The target is YecA, an uncharacterized protein from Shigella flexneri. The site is a mostly helical surface, with a hydrophobic middle bordered by loops and several glutamates.

Target sequence: MKTGPLNESELEWLDDILTKYNTDHAILDVAELDGLLTAVLSSPQEIEPEQWLVAVWGGADYVPRWASEKEMTRFMNLAFQHMADTAERLNEFPEQFEPLFGLREVDGSELTIVEEWCFGYMRGVALSDWSTLPDSLKPALEAIALHGTEENFERVEKMSPEAFEESVDAIRLAALDLHAYWMAHPQEKAVQQPIKAEEKPGRNDPCPCGSGKKFKQCCLH

The binder is a 65-residue miniprotein that lays two helices across this surface.

Starting binder: MTKEEEDEKVREEVFGLFLPSLNNLAKKLGLSEEDSKEFRETFRRFLEFLFAINIDQYKEERRRQ

Predicted complex (target, then binder):
């Protein structure tokens, strides 16, 4: 078994698997996976591998019917390796922690894409109880949520280029501050609720209440 | 070998493929020995859920090795 950071080929393979088994309920790519795992590692309560692995797919009903044992084994072992490497960086070498943001090529230039990472992070936040986060750290969580929730899309679209760049730059430090806080203040386990009992619809999915409106317009919350 | 005994053997073999990475992850999470044991057992139960949907395919794959 290999340890340490995943190489580019391994990251690309994870992306390929997430694409292969993509649904409206699953995380989309390795950037979203990294955000999810960063939040799980930062969680006020311990989150078991079953909980976050199910969350990768959006619920127990959406866990893939894997094409082979080798495919299943490789996916989970690479995810565990990445998580272990990220945990080591957050705990021991925070200066080496970098969110694994997406990249998109626009007009011959690379553009950093933070929303998948932040959506993954916010999915991870939902796996535990963050309600006791002190007011002094709420801006850090809000810095990630700005880019990681559909309710903020309009706000982000209205930002000046300078404000947008500052909001992107704030994400890494926010993740570090939140991790450091919860590691210093672990929270007592709450009465367990089934984490896989319900998942959120996709961004443009019809509302599950049957109104015909999009989820963000009707039942977001 | 009965079907159930064969299924259990495959489950144990596949679970073994995760032990190095699970042990490394538990170590990097800073888990106690007791918490590391629970960590591995929780994953074993999850893997049993996955086997319930794919065990016959995994048995066939191992025969071809």
């Amino acid at each position: 078994m290999k340890t340490g950071p995943l190489n580019e080929s391994e990251l690309e393979w994870l992306d390929d698997i997430l694409t292969k088994y993509n649904t409206d309920h699953a995380i989309l790519d390795v950037a979203e996976l990294d955000g999810l795992l960063t939040a799980v590692l930062s969680s006020p309560q311990e989150i078991e591998p079953e909980q976050w692995l199910v969350a990768v797919w959006g619920g127990a009903d959406y866990v893939p019917r894997w094409a082979s044992e080798k495919e299943m084994t490789r996916f989970m072992n690479l995810a565990f390796q990445h998580m272990a490497d990220t945990a080591e960086r957050l705990n021991e070498f925070p200066e080496q922690f970098e969110p694994l943001f997406g990249l998109r090529e626009v007009d011959g230039s690379e553009l950093t894409i933070v929303e998948e990472w932040c959506f993954g992070y916010m999915r991870g936040v939902a796996l535990s109880d963050w309600s006791t986060l002190p007011d002094s750290l709420k801006p850090a969580l809000e810095a990630i949520a700005l880019h990681g929730t559909e309710e903020n899309f309009e706000r982000v679209e209205k930002m000046s280029p300078e404000a947008f760049e500052e909001s992107v730059d704030a994400i890494r430090l926010a993740a570090l501050d939140l991790h450091a806080y919860w590691m210093a203040h672990p929270q007592e386990k709450a009465v367990q609720q089934p984490i896989k009992a319900e998942e959120k619809p996709g961004r443009n999915d019809p509302c599950p209440c049957g109104s015909g409106k999009k989820f963000k317009q009707c039942c977001l919350h | 070998m009965t079907k159930e005994e064969e299924d259990e053997k495959v489950r144990e073999e596949v679970f073994g493929l995760f032990l190095p990475s699970l042990n490394n992850l538990a170590k990097k999470l800073g888990l106690s020995e007791e918490d590391s044991k629970e960590f591995r057992e929780t994953f074993r139960r999850f893997l049993e859920f996955l086997f319930a949907i794919n065990i016959d395919q995994y048995k066939e794959e191992r025969r071809r090795q």

All structures and binding effects described here are computed predictions, and none is an experimental result. Each round makes replacements in the template, meaning the best binder so far, and is judged against it.

## Round 1: Positions 25 and 61

With L25→F and E61→H, the design comes out far behind in the prediction. In the template, L25 on helix 1 nestles against target F80, M83 and A84, while E61 on helix 2 hydrogen-bonds to the backbone of target E69. The variant cannot be placed reliably on YecA. Phenylalanine may crowd the leucine's spot, but either replacement could be responsible.

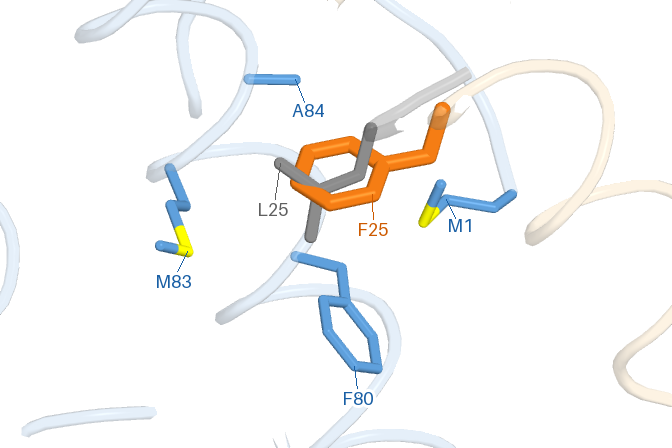
L25→F beside target M1, F80, M83 and A84, with the old side chain gray, the new one orange and target residues blue. In every panel, a dashed line is a polar contact in that particular model; the text goes by what most predictions agree on, which may be fewer bonds.

## Round 2: Positions 20 and 43

The predicted effect of P20→T with F43→L is strongly negative. Originally, P20 on helix 1 touches target M1, and F43 on helix 2 reaches the hydrophobic target residues L53, M76 and F80. No dependable bound arrangement emerges for the variant, so there are no new contacts to explain the loss.

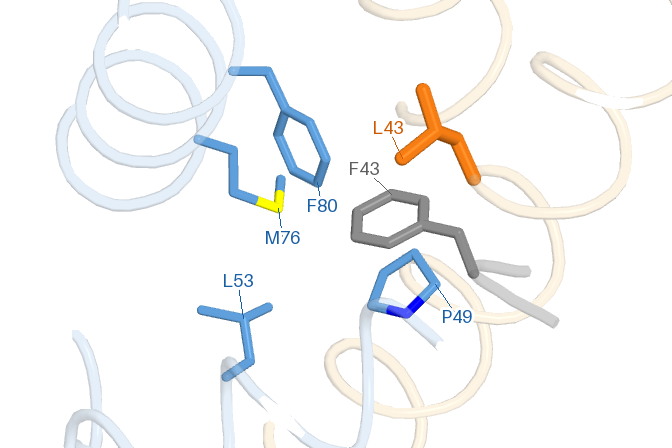
F43→L with target P49, L53, M76 and F80.

## Round 3: Position 57

Q57→D leaves predicted affinity about the same. The glutamine, late in helix 2, hydrogen-bonds to the backbone of target A67, whereas aspartate forms a salt bridge with target R65. This looks like an even trade of polar interactions, and the template stays as it is.

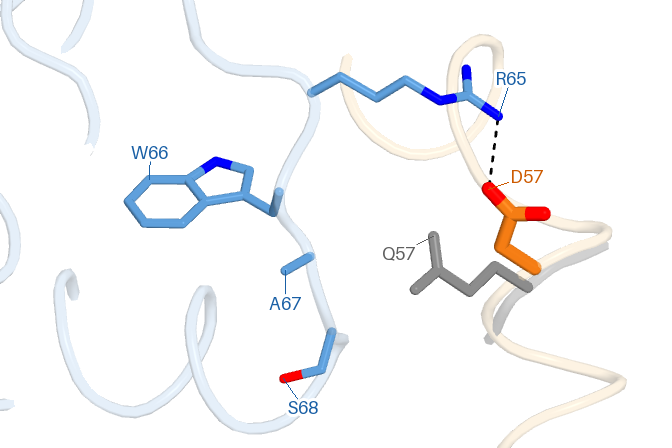
Q57→D near target R65, W66, A67 and S68.

## Round 4: Positions 25, 42 and 58

Predicted affinity decreases sharply with L25→W, T42→K and Y58→F. In the template, L25 occupies the hydrophobic patch, T42 meets target E48, and Y58 rests on target E69 and M72. The variant's placement is too uncertain to read. A second aromatic at position 25 again suggests limited room, though neither is tested alone.

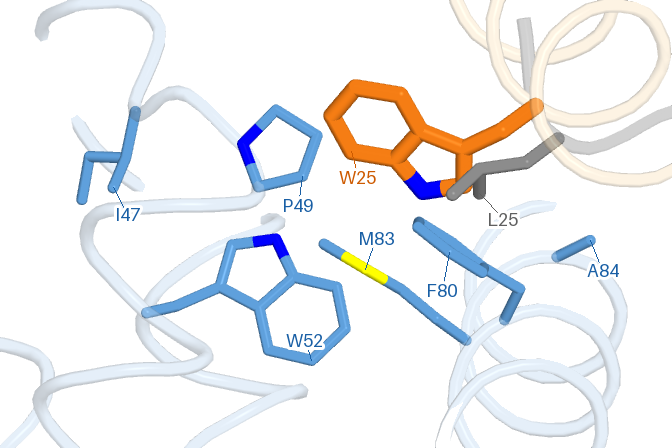
L25→W among target I47, P49, W52, F80, M83 and A84.

## Round 5: Positions 14, 29 and 43

Together, V14→R, L29→I and F43→V are predicted to be harmless, without improving on the template. On helix 1, R14 adds a salt bridge to valine's contact with target E69, and position 29 stays peripheral. V43 gives up target L53, M76 and F80 and touches target P49 instead. The new charge pair may offset the lost packing. Either way, a smaller residue at 43 need not cause the collapse seen in round 2.

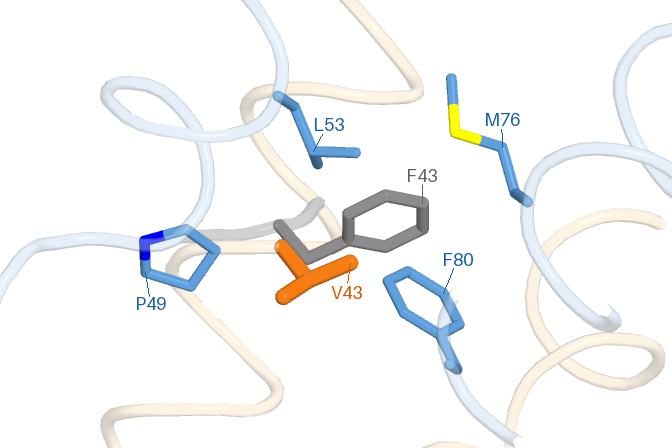
F43→V with target P49, L53, M76 and F80.

## Round 6: Positions 24 and 28

The pair N24→I and K28→M is predicted to be very harmful. Both helix 1 positions keep their neighbors, target M1 for the first and target A84 and E88 for the second, but neutral methionine cannot keep lysine's salt bridge to E88. Binder L17 also loses its hold on target T73 and N77. The missing charge is a plausible contributor.

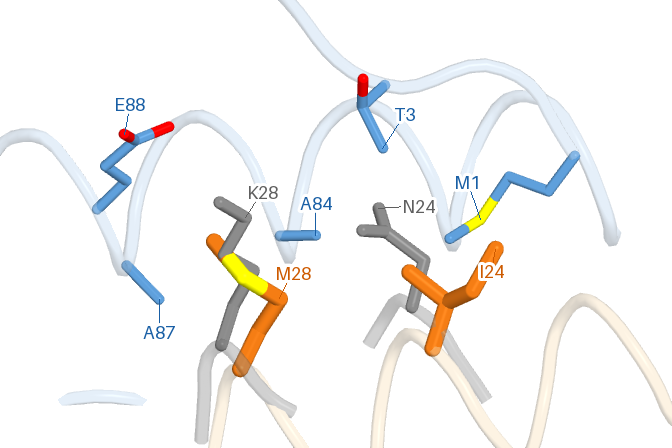
K28→M and N24→I alongside target M1, T3, A84, A87 and E88.

## Round 7: Position 21

S21→A comes out level in the prediction and is not kept. Alanine preserves this helix 1 position's packing against target M1 and F80, but has no hydroxyl to bond with target N77. That bond seems dispensable, or is balanced by new ones from binder T42 and Q57.

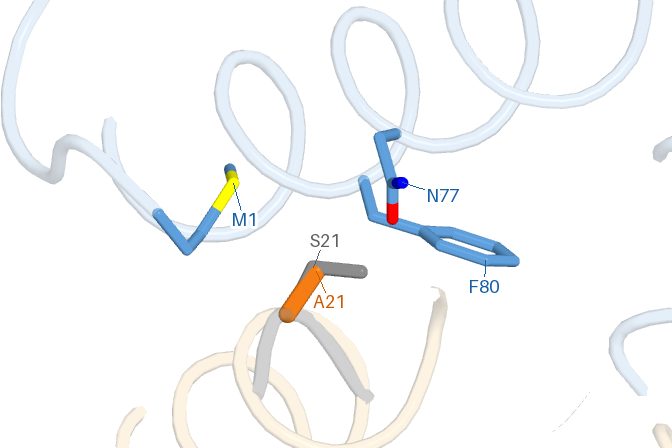
S21→A next to target M1, N77 and F80.

## Round 8: Position 47

Predicted affinity hardly moves with L47→V, so the template keeps its leucine. L47 reaches from helix 2 to target M72, while the shorter valine finds no consistent partner on YecA. This particular hydrophobic contact appears to contribute little.

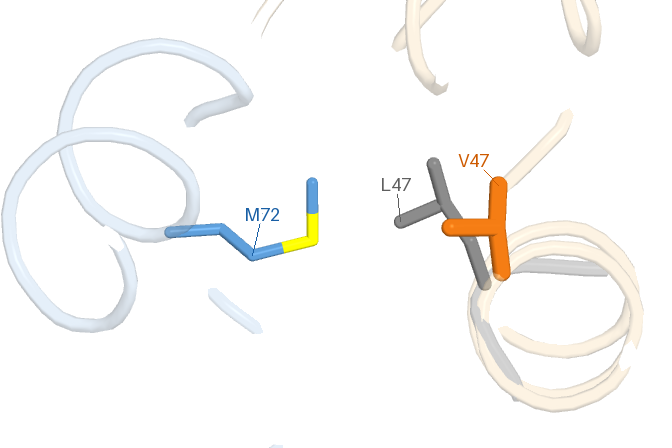
L47→V and target M72.

## Round 9: Position 24

The predicted effect of N24→E is neutral. Like asparagine, glutamate lies against target M1, and its longer side chain also reaches target T3. Extra contact with the target's N-terminal stretch apparently adds little, and the starting design remains the template.

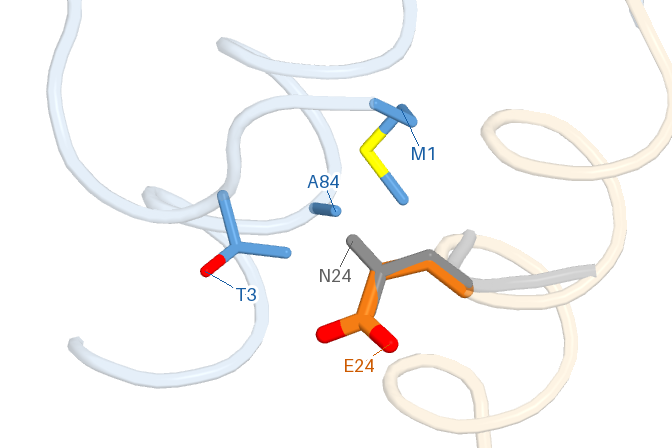
N24→E near target M1, T3 and A84.

## Round 10: Positions 39 and 58

F39→Y with Y58→F comes out slightly ahead in the prediction, and both enter the template. On helix 2, Y39 retains the contact with target P49, and its added hydroxyl allows a hydrogen bond to target W52. F58 still covers target E69 and M72 and adds target S68. The new bond is an appealing explanation, but the two replacements share the result.

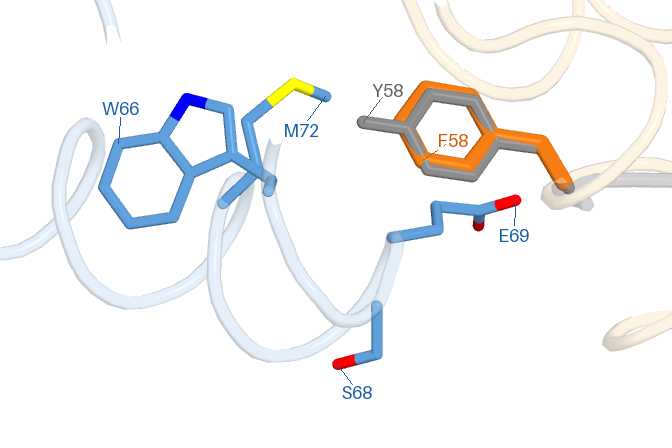
Y58→F beside target W66, S68, E69 and M72.

## Round 11: Position 42

T42→Y makes no appreciable difference to the prediction and is set aside. Tyrosine keeps threonine's packing with target E48 and P49, hydrogen-bonds to E48, and extends to target Q192, C207 and C209. These additions, largely outside the main site, show that more contact does not guarantee higher predicted affinity.

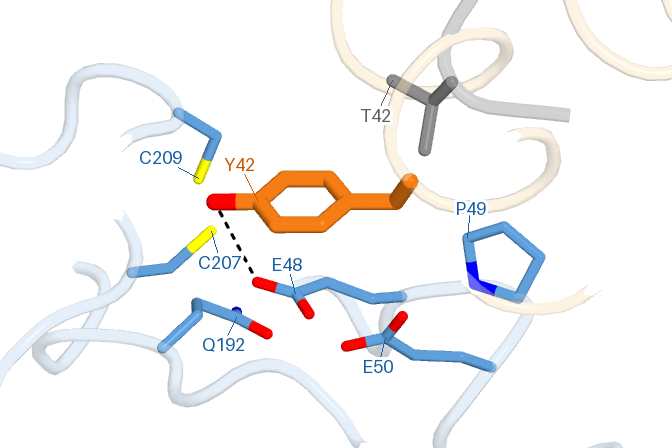
T42→Y with target E48, P49, E50, Q192, C207 and C209.

## Round 12: Positions 18 and 58

Combining F18→T and F58→R is predicted to be harmless, and the template is unchanged. F18 on helix 1 spans target T73, M76, N77 and F80, of which threonine keeps only T73. R58 leaves target S68, E69 and M72 and just grazes target R65. Binder D35 gains a salt bridge to target K189, but the contacts do not really explain why so much lost packing is tolerated.

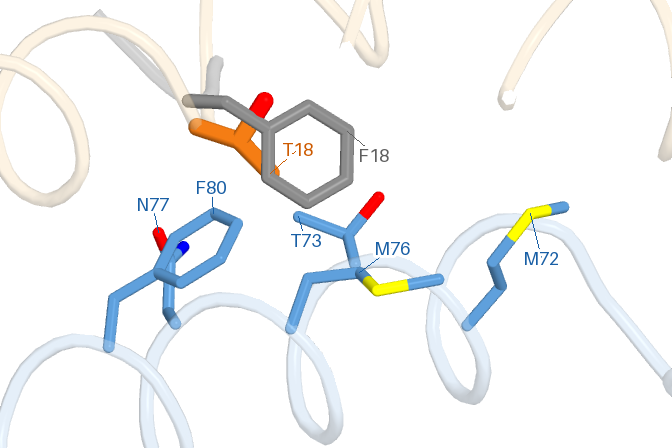
F18→T facing target M72, T73, M76, N77 and F80.

## Round 13: Positions 42, 54 and 58

T42→K, N54→E and F58→Y together finish even with the template in the prediction, and none is retained. K42 adds a salt bridge to target E48. Where N54 only brushes the target loop, E54 lies against its R65 and bonds to the backbone of its W66. Y58 keeps phenylalanine's neighbors. Contacts lost by binder F49, L50 and I53 may cancel the gains.

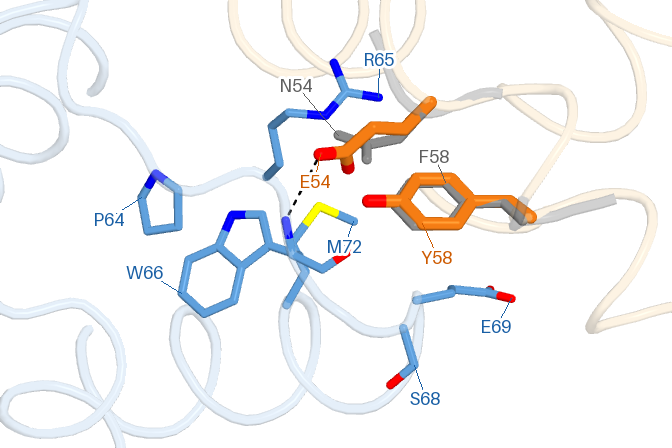
F58→Y and N54→E with target P64, R65, W66, S68, E69 and M72.

## Round 14: Position 49

Predicted affinity increases with F49→I, which joins the template. Both side chains reach from helix 2 to V63 in the target loop. Nearby, binder F46 gains target M76 and binder N54 gains target R65, while a few other contacts drop away. The credit belongs to this single replacement, perhaps because a compact, branched hydrophobe lets the helix settle better than a ring does.

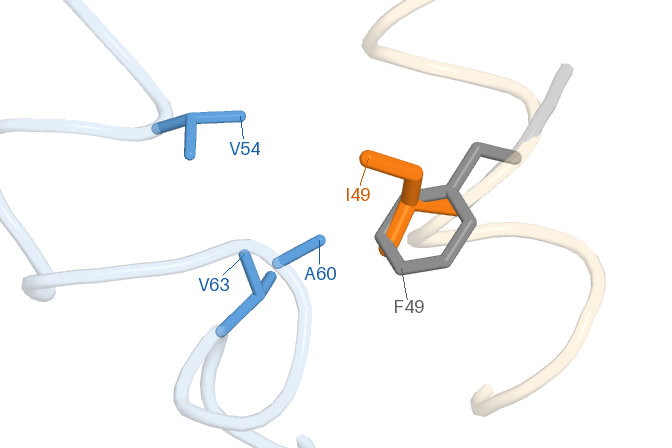
F49→I near target V54, A60 and V63.

## Round 15: Positions 20 and 28

For P20→H with K28→Y, the predicted effect is slightly negative. H20 scarcely reaches target M1, on which proline rests. Y28 stays against target A84 and E88 but forfeits the salt bridge. As in round 6, losing that positive charge may matter, although the penalty here is much smaller.

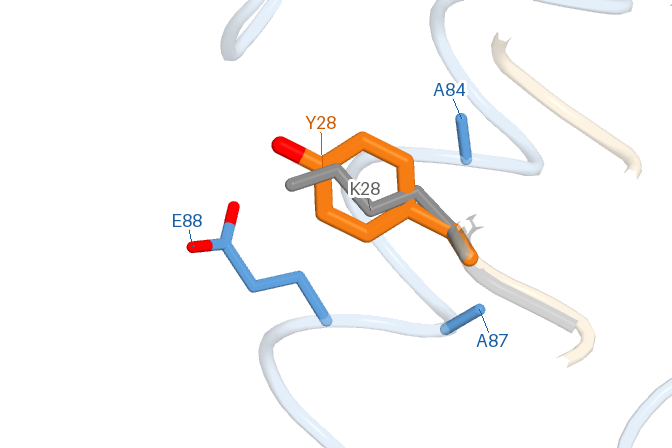
K28→Y beside target A84, A87 and E88.

## Round 16: Positions 42, 50 and 57

The combination of T42→S, L50→T and Q57→D is predicted to be helpful, and all three helix 2 replacements carry forward. S42 keeps target E48, adds target P49 and hydrogen-bonds to the backbone of target E50. Of leucine's target partners V63, M72 and M76, T50 retains only M72. D57 again swaps the bond to target A67 for a salt bridge with target R65.

Since Q57→D alone is neutral in round 3, the gain may depend on the smaller side chains at 42 and 50, or on the altered template.

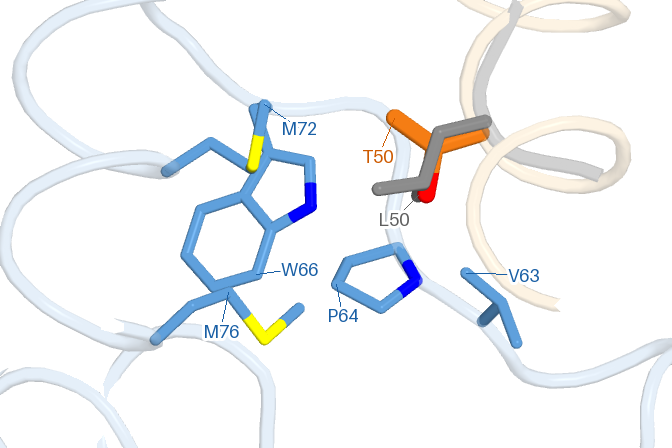
L50→T among target V63, P64, W66, M72 and M76.

## Round 17: Positions 24, 28 and 62

A variant with N24→V, K28→Y and R62→H comes out behind in the prediction. V24 still touches target M1. Y28 loses the salt bridge to target E88, and H62, at the end of helix 2, offers target E69 a hydrogen bond in place of arginine's salt bridge. Poorer charge pairing with the acidic rim is a likely cause, though binder V14, L17 and F18 also shed contacts.

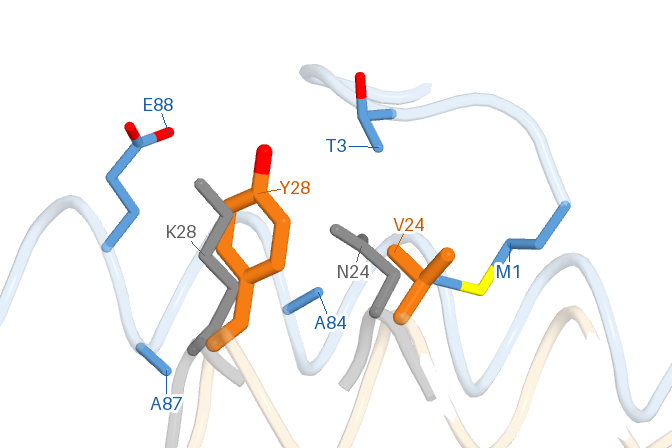
K28→Y and N24→V with target M1, T3, A84, A87 and E88.

## Round 18: Position 65

With Q65→D, predicted affinity is essentially unchanged, and the template stands. The binder's terminal glutamine makes only glancing contact with target K70, whereas aspartate forms a salt bridge to it. A charge pair at a presumably mobile, solvent-exposed chain end may be worth little.

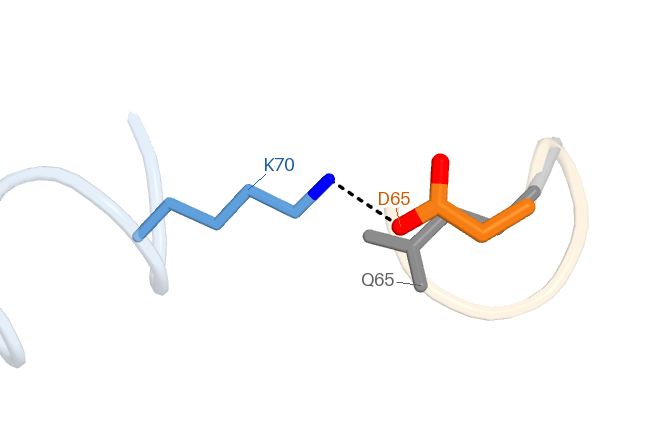
Q65→D and target K70.

## What YecA wants from a binder

The best design is the template from round 16, which comes out far ahead of the start in the prediction. It carries F39→Y, T42→S, F49→I, L50→T, Q57→D and Y58→F, all on helix 2, and its interface is modelled with confidence.

Final binder: MTKEEEDEKVREEVFGLFLPSLNNLAKKLGLSEEDSKEYRESFRRFLEITFAINIDDFKEERRRQ

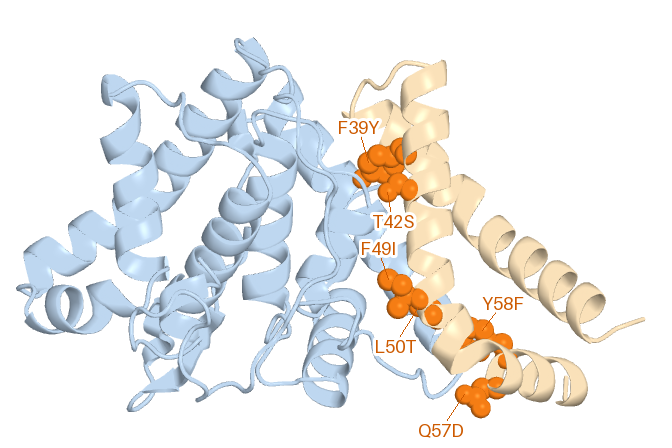
The final complex, with the target pale blue, the binder pale orange and side chains that differ from the start as orange spheres.

The predictions favor a hydrophobic center, with binder F18, L22, L25, F43 and F46 covering the patch around target L53, M76 and F80. Fit seems to count for more than bulk. Isoleucine is preferred to phenylalanine at binder position 49, the one gain traced to a single replacement, and smaller residues at 18 and 43 can be tolerated in combinations.

Around that center, the favored binder has a tyrosine at 39 bonding to target W52, small polar residues at 42 and 50, an aspartate at 57 facing target R65, and a phenylalanine at 58 over target M72. These features earn their places in groups. At the rim, binder K28 and R62 supply positive charges for target E88 and E69.

The predictions argue against aromatics at binder position 25 and against removing the charge at 28. Every such variant falls behind, as do both that replace P20, though always alongside other replacements. The best-supported choice is to keep helix 1 intact, with leucine at 25 and lysine at 28, and to tune side-chain size and polar pairing along helix 2.